Researcher: The target is the FDX-ACB domain of the phenylalanine--tRNA ligase beta subunit from Buchnera aphidicola subsp. Baizongia pistaciae. The site spans beta strands and nearby helices and loops, and the binder is a 92-residue miniprotein.

Target sequence: SLYPRCSRDISIIVNDSIAADEILKVSKNVFLDKIVEVKLFDVFYGKNVGLNKKSLSLRFIFGSSKRTLSEEIISNCLNECIRILQEKFNAILR

Starting binder: GSYDPNPYVEVEVPKDDGSEEKVPVRIYKADDGFRLEAENVPDAVRRAYEKLVKSLDTGDYSDFKPPKDGYGMTEEEKKEFFEEIKELREAQ

Here is the predicted structure of the unmutated complex.
């Protein structure tokens, strides 16, 4: 792309039974015209995460083939992605 | 840099041009949990996690290598490392 890309990282806690691939698929498809890719770069298990749960660290890469995305647009897209993950997977934002 | 004593596994990750890249993924252990990390290669973390789960289920850690610099984790130490990972995972 000729336009700059920006990334944002979040970490969510989900039940261990939920496949990370499903989370990646849903996340990428929320805004196909603004989310280039969602990458899983860290999986954490431990006492502070909770019983039968895992922490997933996700990198959202935002970009457009038509224009540079403003910070406001990126924040709104990320917030909506978080809301959807919370709704569909009972994700807890860390 | 610093000596990195953590074991790792190499995973094959497809690239945009159709070729594959071998990417090392390290397993970090702490008192309260463990982490898999390969910055900027998220498919590598996912693939490594799948291998880890299979190894924890079978007790076969042969896919995991000690640090390249030879300050080595012996095979016994490697087994102990992964048995502790297993306990951390089960304690959840």
């Amino acid at each position: 792309s000729l336009y700059p890309r920006c990334s944002r990282d979040i970490s969510i806690i989900v039940n261990d039974s939920i496949a990370a691939d499903e989370i990646l698929k849903v996340s990428k498809n929320v805004f196909l015209d603004k989310i280039v890719e969602v990458k899983l770069f860290d999986v954490f298990y431990g006492k502070n995460v909770g019983l039968n749960k895992k922490s997933l660290s996700l990198r959202f890469i935002f970009g457009s083939s038509k224009r540079t995305l403003s910070e406001e647009i990126i924040s709104n897209c990320l917030n909506e992605c978080i809301r959807i993950l919370q709704e569909k997977f009972n994700a807890i934002l860390r | 840099g610093s000596y990195d004593p953590n074991p790792y596994v190499e995973v094959e990750v497809p690239k945009d041009d159709g070729s594959e890249e071998k990417v090392p993924v390290r397993i970090y252990k702490a008192d309260d949990g463990f982490r898999l990390e390969a910055e900027n290669v998220p498919d590598a973390v996912r693939r490594a996690y799948e291998k880890l789960v299979k190894s924890l289920d079978t007790g076969d850690y042969s896919d995991f290598k000690p640090p390249k610099d030879g300050y080595g984790m012996t095979e016994e130490e490697k087994k102990e490392f992964f048995e502790e990972i297993k306990e951390l995972r089960e304690a959840q």

Modeller: All structures and binding outcomes here come from computation, and none is a measurement. The starting binder has no reliable predicted placement on the target.

Researcher: What does the binder mutant E10Q+E37R do?

Modeller: It comes out far ahead in the prediction and becomes the current lead. The binder now docks in a defined way, with R37, on its third strand, forming a salt bridge to target D42. Q10, on its first strand, makes no lasting contact. Replacing an acid with a base opposite an aspartate plausibly explains the gain, though neither substitution is tested alone.

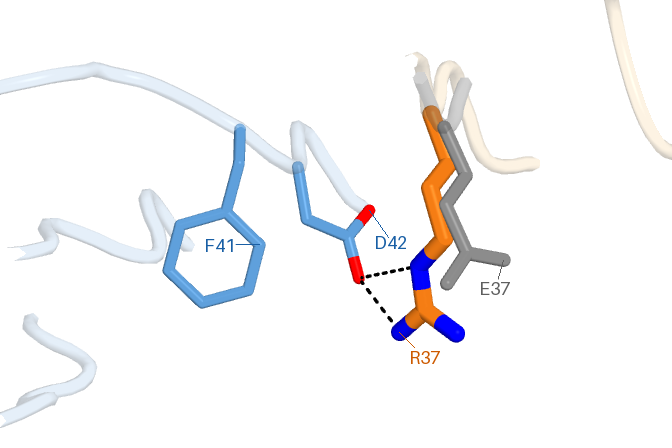
Binder E37R near target F41 and D42, with the old side chain gray, the new one orange and target residues blue. In every panel, a dashed line is a polar contact in that particular model; the text goes by what most predictions agree on, which may be fewer bonds.

Researcher: And adding F34D+L36I+E50D to that lead?

Modeller: That is expected to hurt badly. In the lead, third-strand F34 and L36 hydrogen-bond backbone to backbone with target Y45 and V43, respectively, and the F34 ring rests against Y45. Binder E50, in the first helix, lies near target D21, and aspartate keeps that like charge. The mutant has no dependable pose, perhaps because an acid replaces the ring.

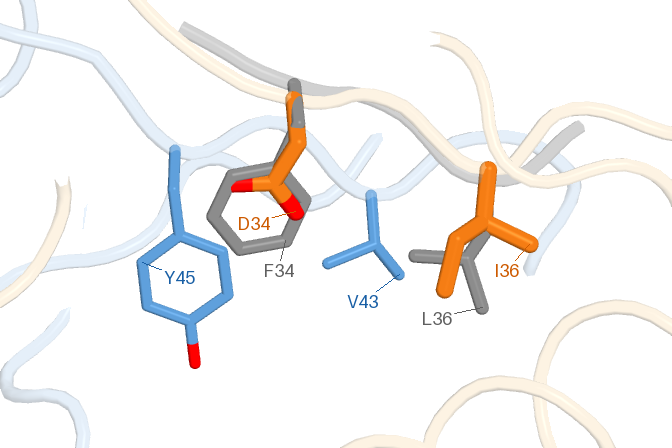
Binder L36I and F34D with target V43 and Y45.

Researcher: How does F34L+P42R fare?

Modeller: It is far inferior by the score, and cannot be placed with confidence. Leucine keeps binder position 34 hydrophobic but removes the ring beside target Y45. In the first helix, binder P42 touches target K39, which could repel an arginine. Either change may be responsible.

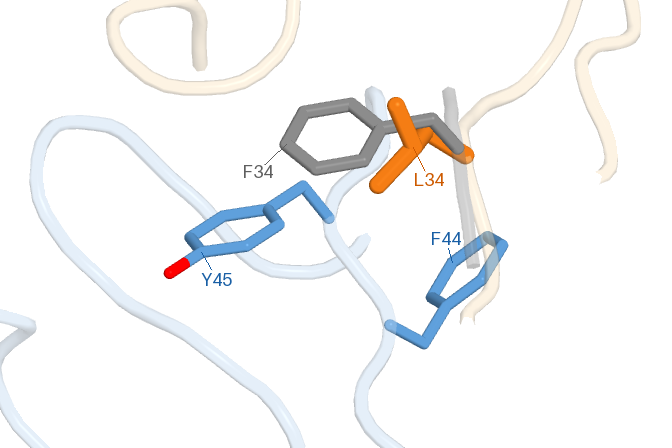
Binder F34L beside target F44 and Y45.

Researcher: What about R89A+E90Q, in the binder's second helix?

Modeller: It falls far behind in the prediction. Binder R89 forms a salt bridge with target D16 and leans on target Y45, and alanine does neither. Position 90 has no persistent contact before or after, so losing arginine is the likelier cause. A new contact between binder V45 and target V43 does not compensate.

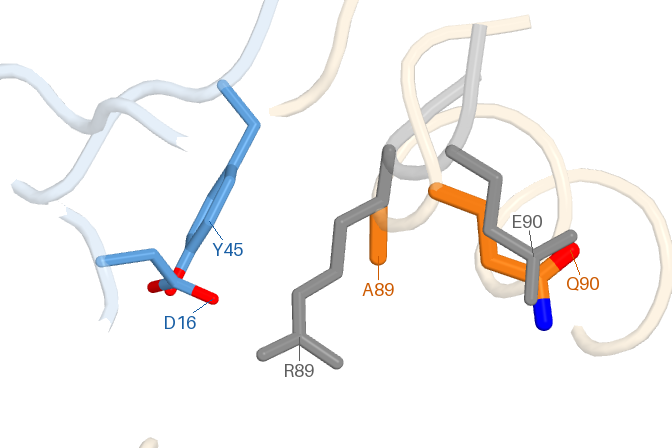
Binder R89A and E90Q with target D16 and Y45.

Researcher: What happens with F34Q+L36E?

Modeller: The pair is expected to hurt greatly. Both hydrophobic residues that pair with target Y45 and V43 become polar, and no convincing pose remains. Glutamine and glutamate can make the same backbone bonds, which suggests that side chains help hold this strand in place.

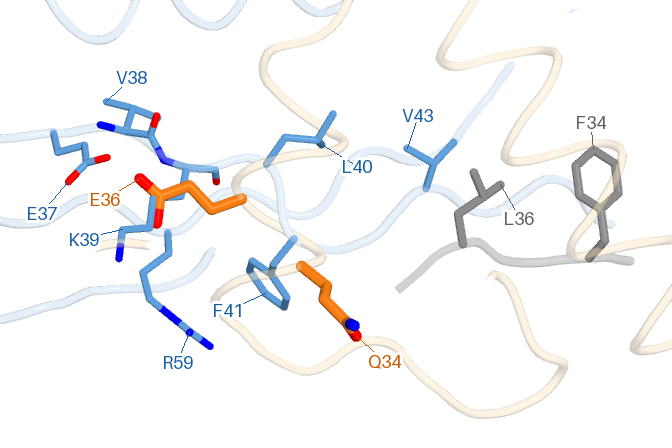
Binder F34Q and L36E, overlaid on the earlier pose, with target E37 through F41, V43 and R59.

Researcher: And F34Y+A38F?

Modeller: It is inferior by the score. Binder Y34 keeps the backbone bond to target Y45 but loses the packing. On the same strand, A38 only grazes target F41, whereas F38 pairs with its backbone and contacts target V43. Binder L36 and L56 also reach target Y45. However, binder V45 leaves target F41 and D42, and binder Y49 trades its hydrogen bond to target Y45 for contact with target L40. The rearrangement apparently costs more than it gains.

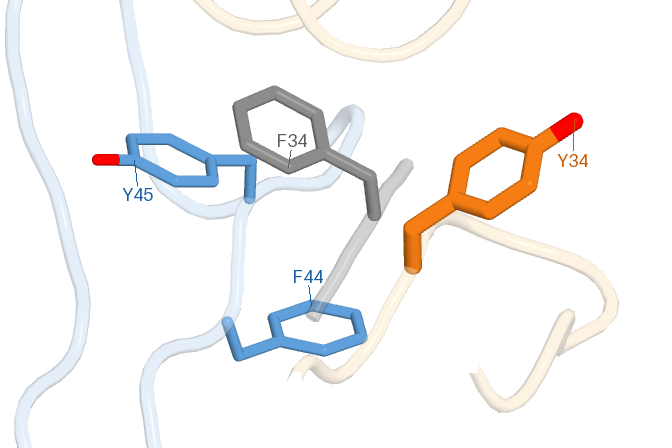
Binder F34Y next to target F44 and Y45.

Researcher: Where does G33L+R46Y land?

Modeller: Far behind in the prediction, with no settled pose. In the lead, G33 on the third strand skims target F44, Y45 and G46, where leucine may not fit. Binder R46, in the first helix, makes a salt bridge to target D21 that tyrosine cannot form.

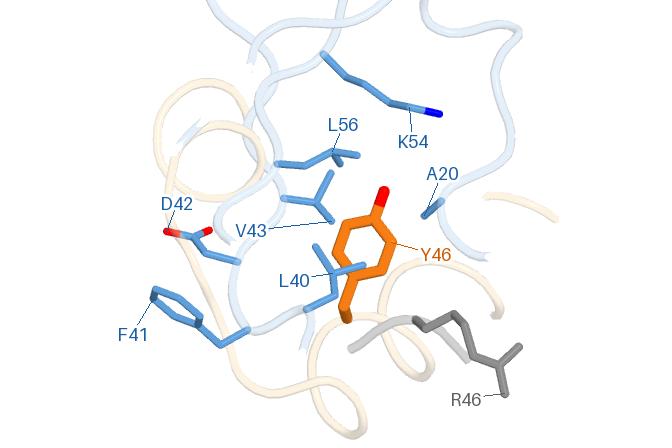
Binder R46Y, overlaid on the earlier pose, with target A20, L40 through V43, K54 and L56.

Researcher: What does P7N+V45I+D69E do?

Modeller: It is expected to help, and becomes the current lead. In the first helix, I45 keeps valine's contacts with target L40, F41 and D42 and adds V43, so the extra carbon may fill this largely hydrophobic patch better. Neither loop position, 7 or 69, engages the target steadily. Binder L36 gains contact with target Y45, but there are apparent costs: binder D43 approaches the like-charged target D21, binder R46 loses its bridge to D21, and binder Y49 loses its contact with target V43 and its hydrogen bond to Y45.

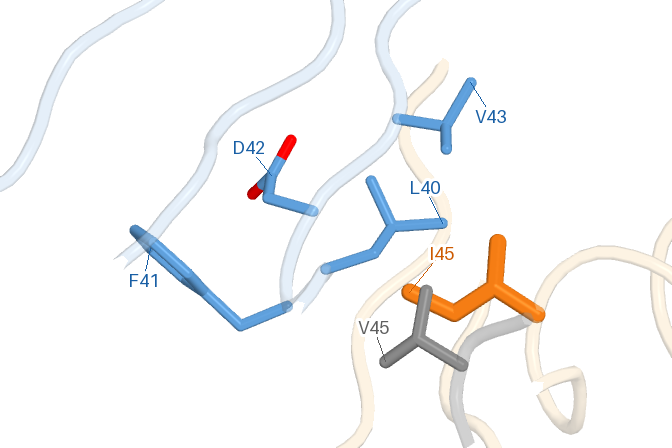
Binder V45I with target L40, F41, D42 and V43.

Researcher: How about L36H+N40W?

Modeller: By the score it is far inferior, and its placement is uncertain. Histidine puts a polar ring where binder L36 lies against target Y45. Tryptophan replaces the small loop residue N40, which hydrogen-bonds to target K39. Poorer packing and crowding are both plausible.

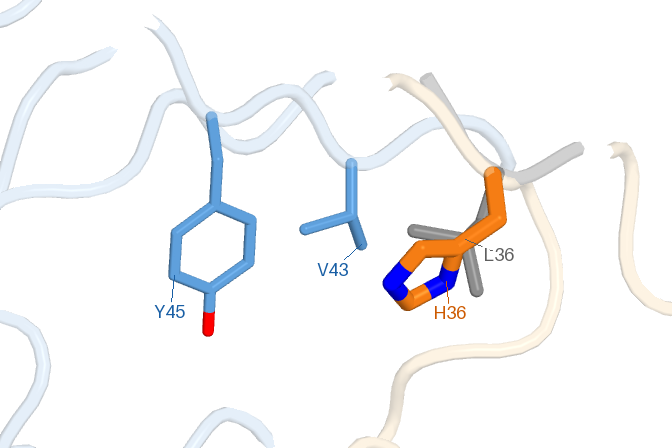
Binder L36H beside target V43 and Y45.

Researcher: And R37P+Y49K?

Modeller: That mutant comes out far behind in the prediction. Binder P37 merely brushes target F41 and D42, losing arginine's salt bridge, and proline generally suits strands poorly. In the first helix, K49 keeps tyrosine's contact with target Y45 and adds a salt bridge to target D16, which does not rescue the pair.

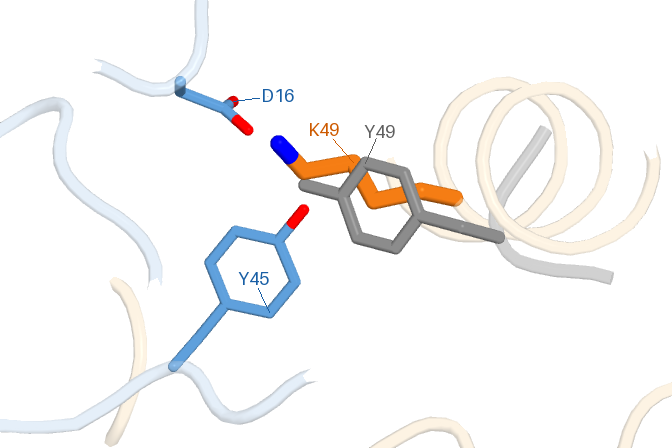
Binder Y49K with target D16 and Y45.

Researcher: What does F34Q do alone?

Modeller: It is expected to hurt severely. The lead's F34 both pairs with and lies against target Y45, while the mutant has no reliable pose. This isolates position 34: a flexible polar side chain seems unable to stand in for the hydrophobic ring.

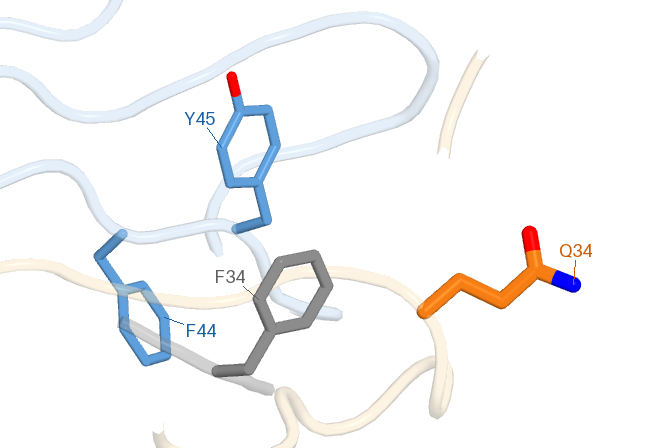
Binder F34Q, overlaid on the earlier pose, with target F44 and Y45.

Researcher: How does D43E+K68E compare?

Modeller: It is far superior by the score and becomes the current lead. Binder D43, in the first helix, sits near target D21, whereas E43 has no regular contact. The longer side chain may let the charge turn away. Loop position 68 has no steady contact in either form, but its charge reversal could also contribute.

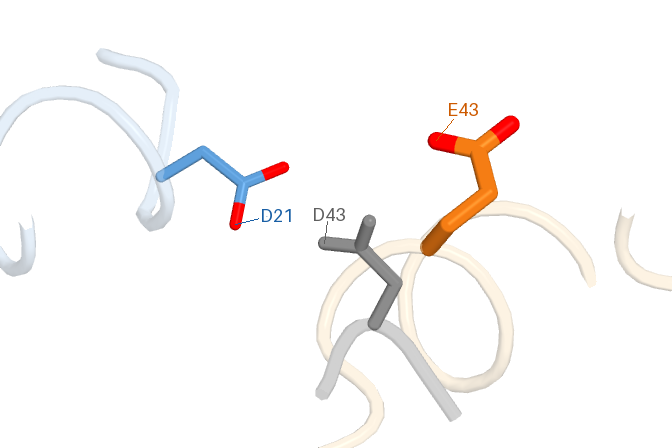
Binder D43E with target D21.

Researcher: What about E39P+N40D, in the loop after the binder's third strand?

Modeller: The prediction puts it far behind. In the current lead, N40 hydrogen-bonds to target E37 and the backbone of target L40, while resting on K39. D40 gains a salt bridge to K39 but loses those hydrogen bonds, perhaps because its side chain cannot donate one. Binder P39 loses glutamate's faint contacts, and binder P42 leaves target D21.

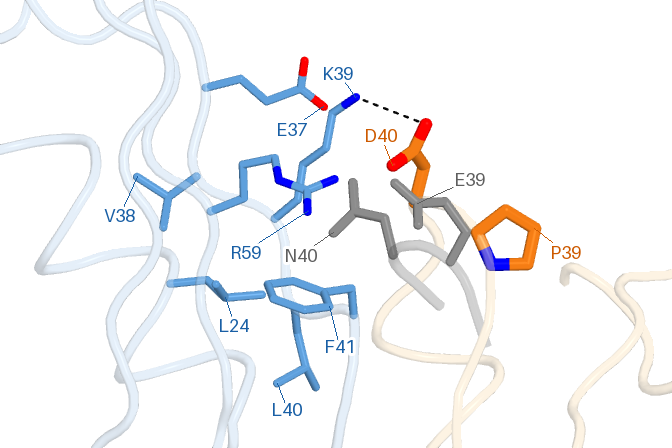
Binder N40D and E39P with target L24, E37 through F41 and R59.

Researcher: And F34W+P42I+I45A?

Modeller: Together they are expected to hurt a great deal. Binder W34 retains the interactions with target Y45 and adds V43, but the pose shifts. Binder position 42 moves from target D21 and L24's neighbourhood, where proline touches D21 and L40, to K39, F41 and R59. Binder A45 gives up isoleucine's packing against target L40 and V43, and binder N40 loses target E37 and K39. An underfilled hydrophobic patch is one possible cause.

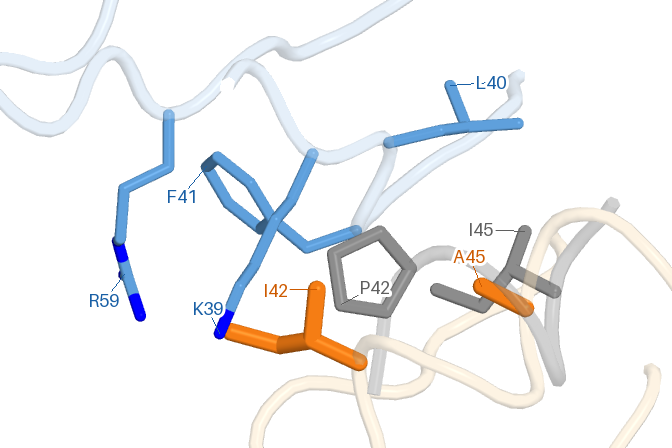
Binder P42I and I45A with target K39, L40, F41 and R59, the old binder overlaid on the new pose.

Researcher: What is the result for N40S+Y49H?

Modeller: It comes out behind in the prediction. Binder S40 still touches target K39 but lacks the hydrogen bonds to E37 and L40, possibly because serine is too short. Binder H49 stays against target Y45 and adds a hydrogen bond to it, so position 40 looks the likelier source of the loss.

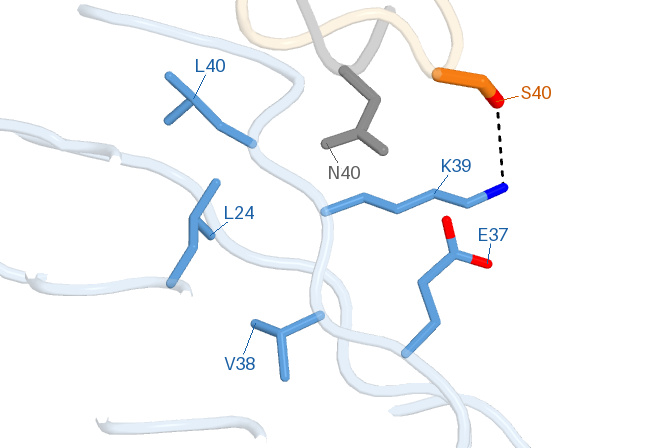
Binder N40S with target L24 and E37 through L40.

Researcher: How does E39R+Y49D fare?

Modeller: It is much inferior by the score. Binder R39 holds no contact, where glutamate lightly touched the target. Binder D49 abandons target Y45 for A20 and a salt bridge with K54. The binder shifts, its L36 leaving target Y45 and its N40 leaving target E37 and K39. The new charge pair may favor a poorer overall fit.

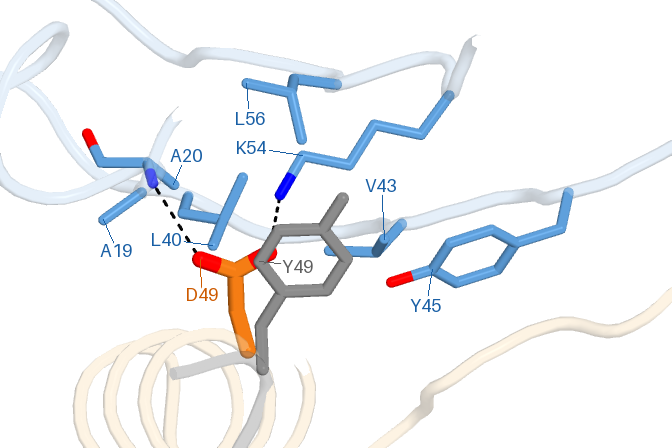
Binder Y49D with target A20, Y45, K54 and nearby residues, the old binder overlaid on the new pose.

Researcher: What about D16Y, in a binder loop?

Modeller: It comes out ahead in the prediction and becomes the current lead. Neither side chain contacts the target steadily, so direct contacts do not explain this. The effect may be indirect: binder R37 now lies against target D42, and binder R46 gains a salt bridge to the target's own D16 and a hydrogen bond to target Y45.

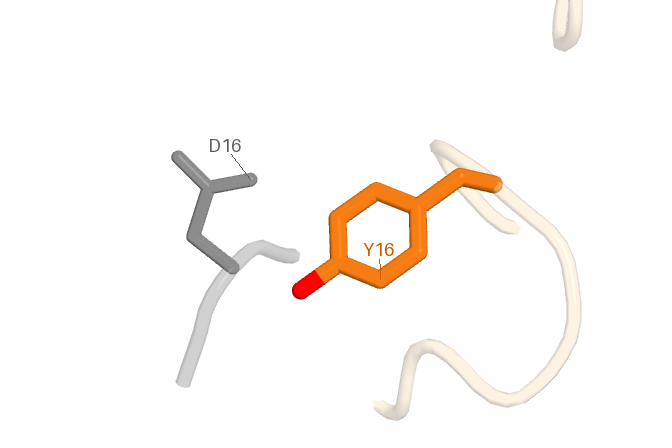
Binder D16Y, the old binder overlaid on the new pose, with no target residue near enough to draw.

Researcher: Which design is best overall?

Modeller: The one carrying P7N+E10Q+D16Y+E37R+D43E+V45I+K68E+D69E. It is far ahead of the start in the prediction, with a confidently modelled interface.

Its sequence: GSYDPNNYVQVEVPKYDGSEEKVPVRIYKADDGFRLRAENVPEAIRRAYEKLVKSLDTGDYSDFKPPEEGYGMTEEEKKEFFEEIKELREAQ

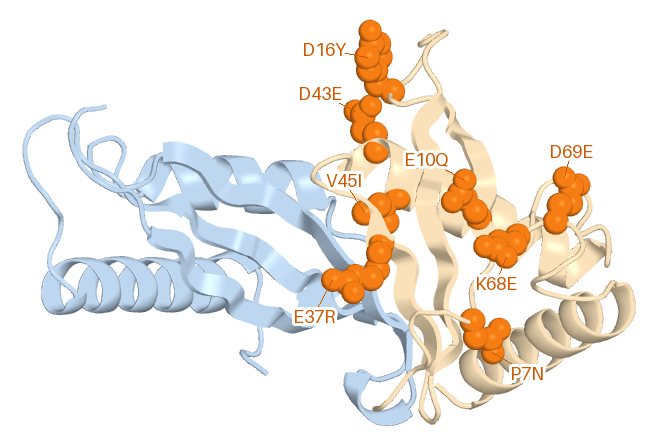
The whole final complex, with the target pale blue, the binder pale orange and side chains that differ from the start as orange spheres.

Researcher: So what does this target want from a binder?

Modeller: The predictions favor backbone pairing along the target's strand and just beyond it, with binder D32, F34, L36 and N40 meeting target K47, Y45, V43 and L40. They favor phenylalanine at binder position 34 and leucine at 36 against target Y45, arginine at 37 joining R35 opposite target D42, and asparagine at 40 for its hydrogen bonds.

From the binder's first helix, they favor isoleucine at 45 over target L40 and V43, arginine at 46 toward target D16, and tyrosine at 49 against target Y45. Binder Q92 adds backbone bonds around target L51, and binder R89 seems worth keeping, although it is not among the final contacts.

They disfavor polar replacements at binder positions 34 and 36, proline in the pairing strand, and salt bridges gained at the expense of existing packing or hydrogen bonds. Acids near target D21 deserve caution, though binder E43 is close to it again in the best design. Most of these preferences are inferred from combined substitutions, since only F34Q and D16Y are tested alone.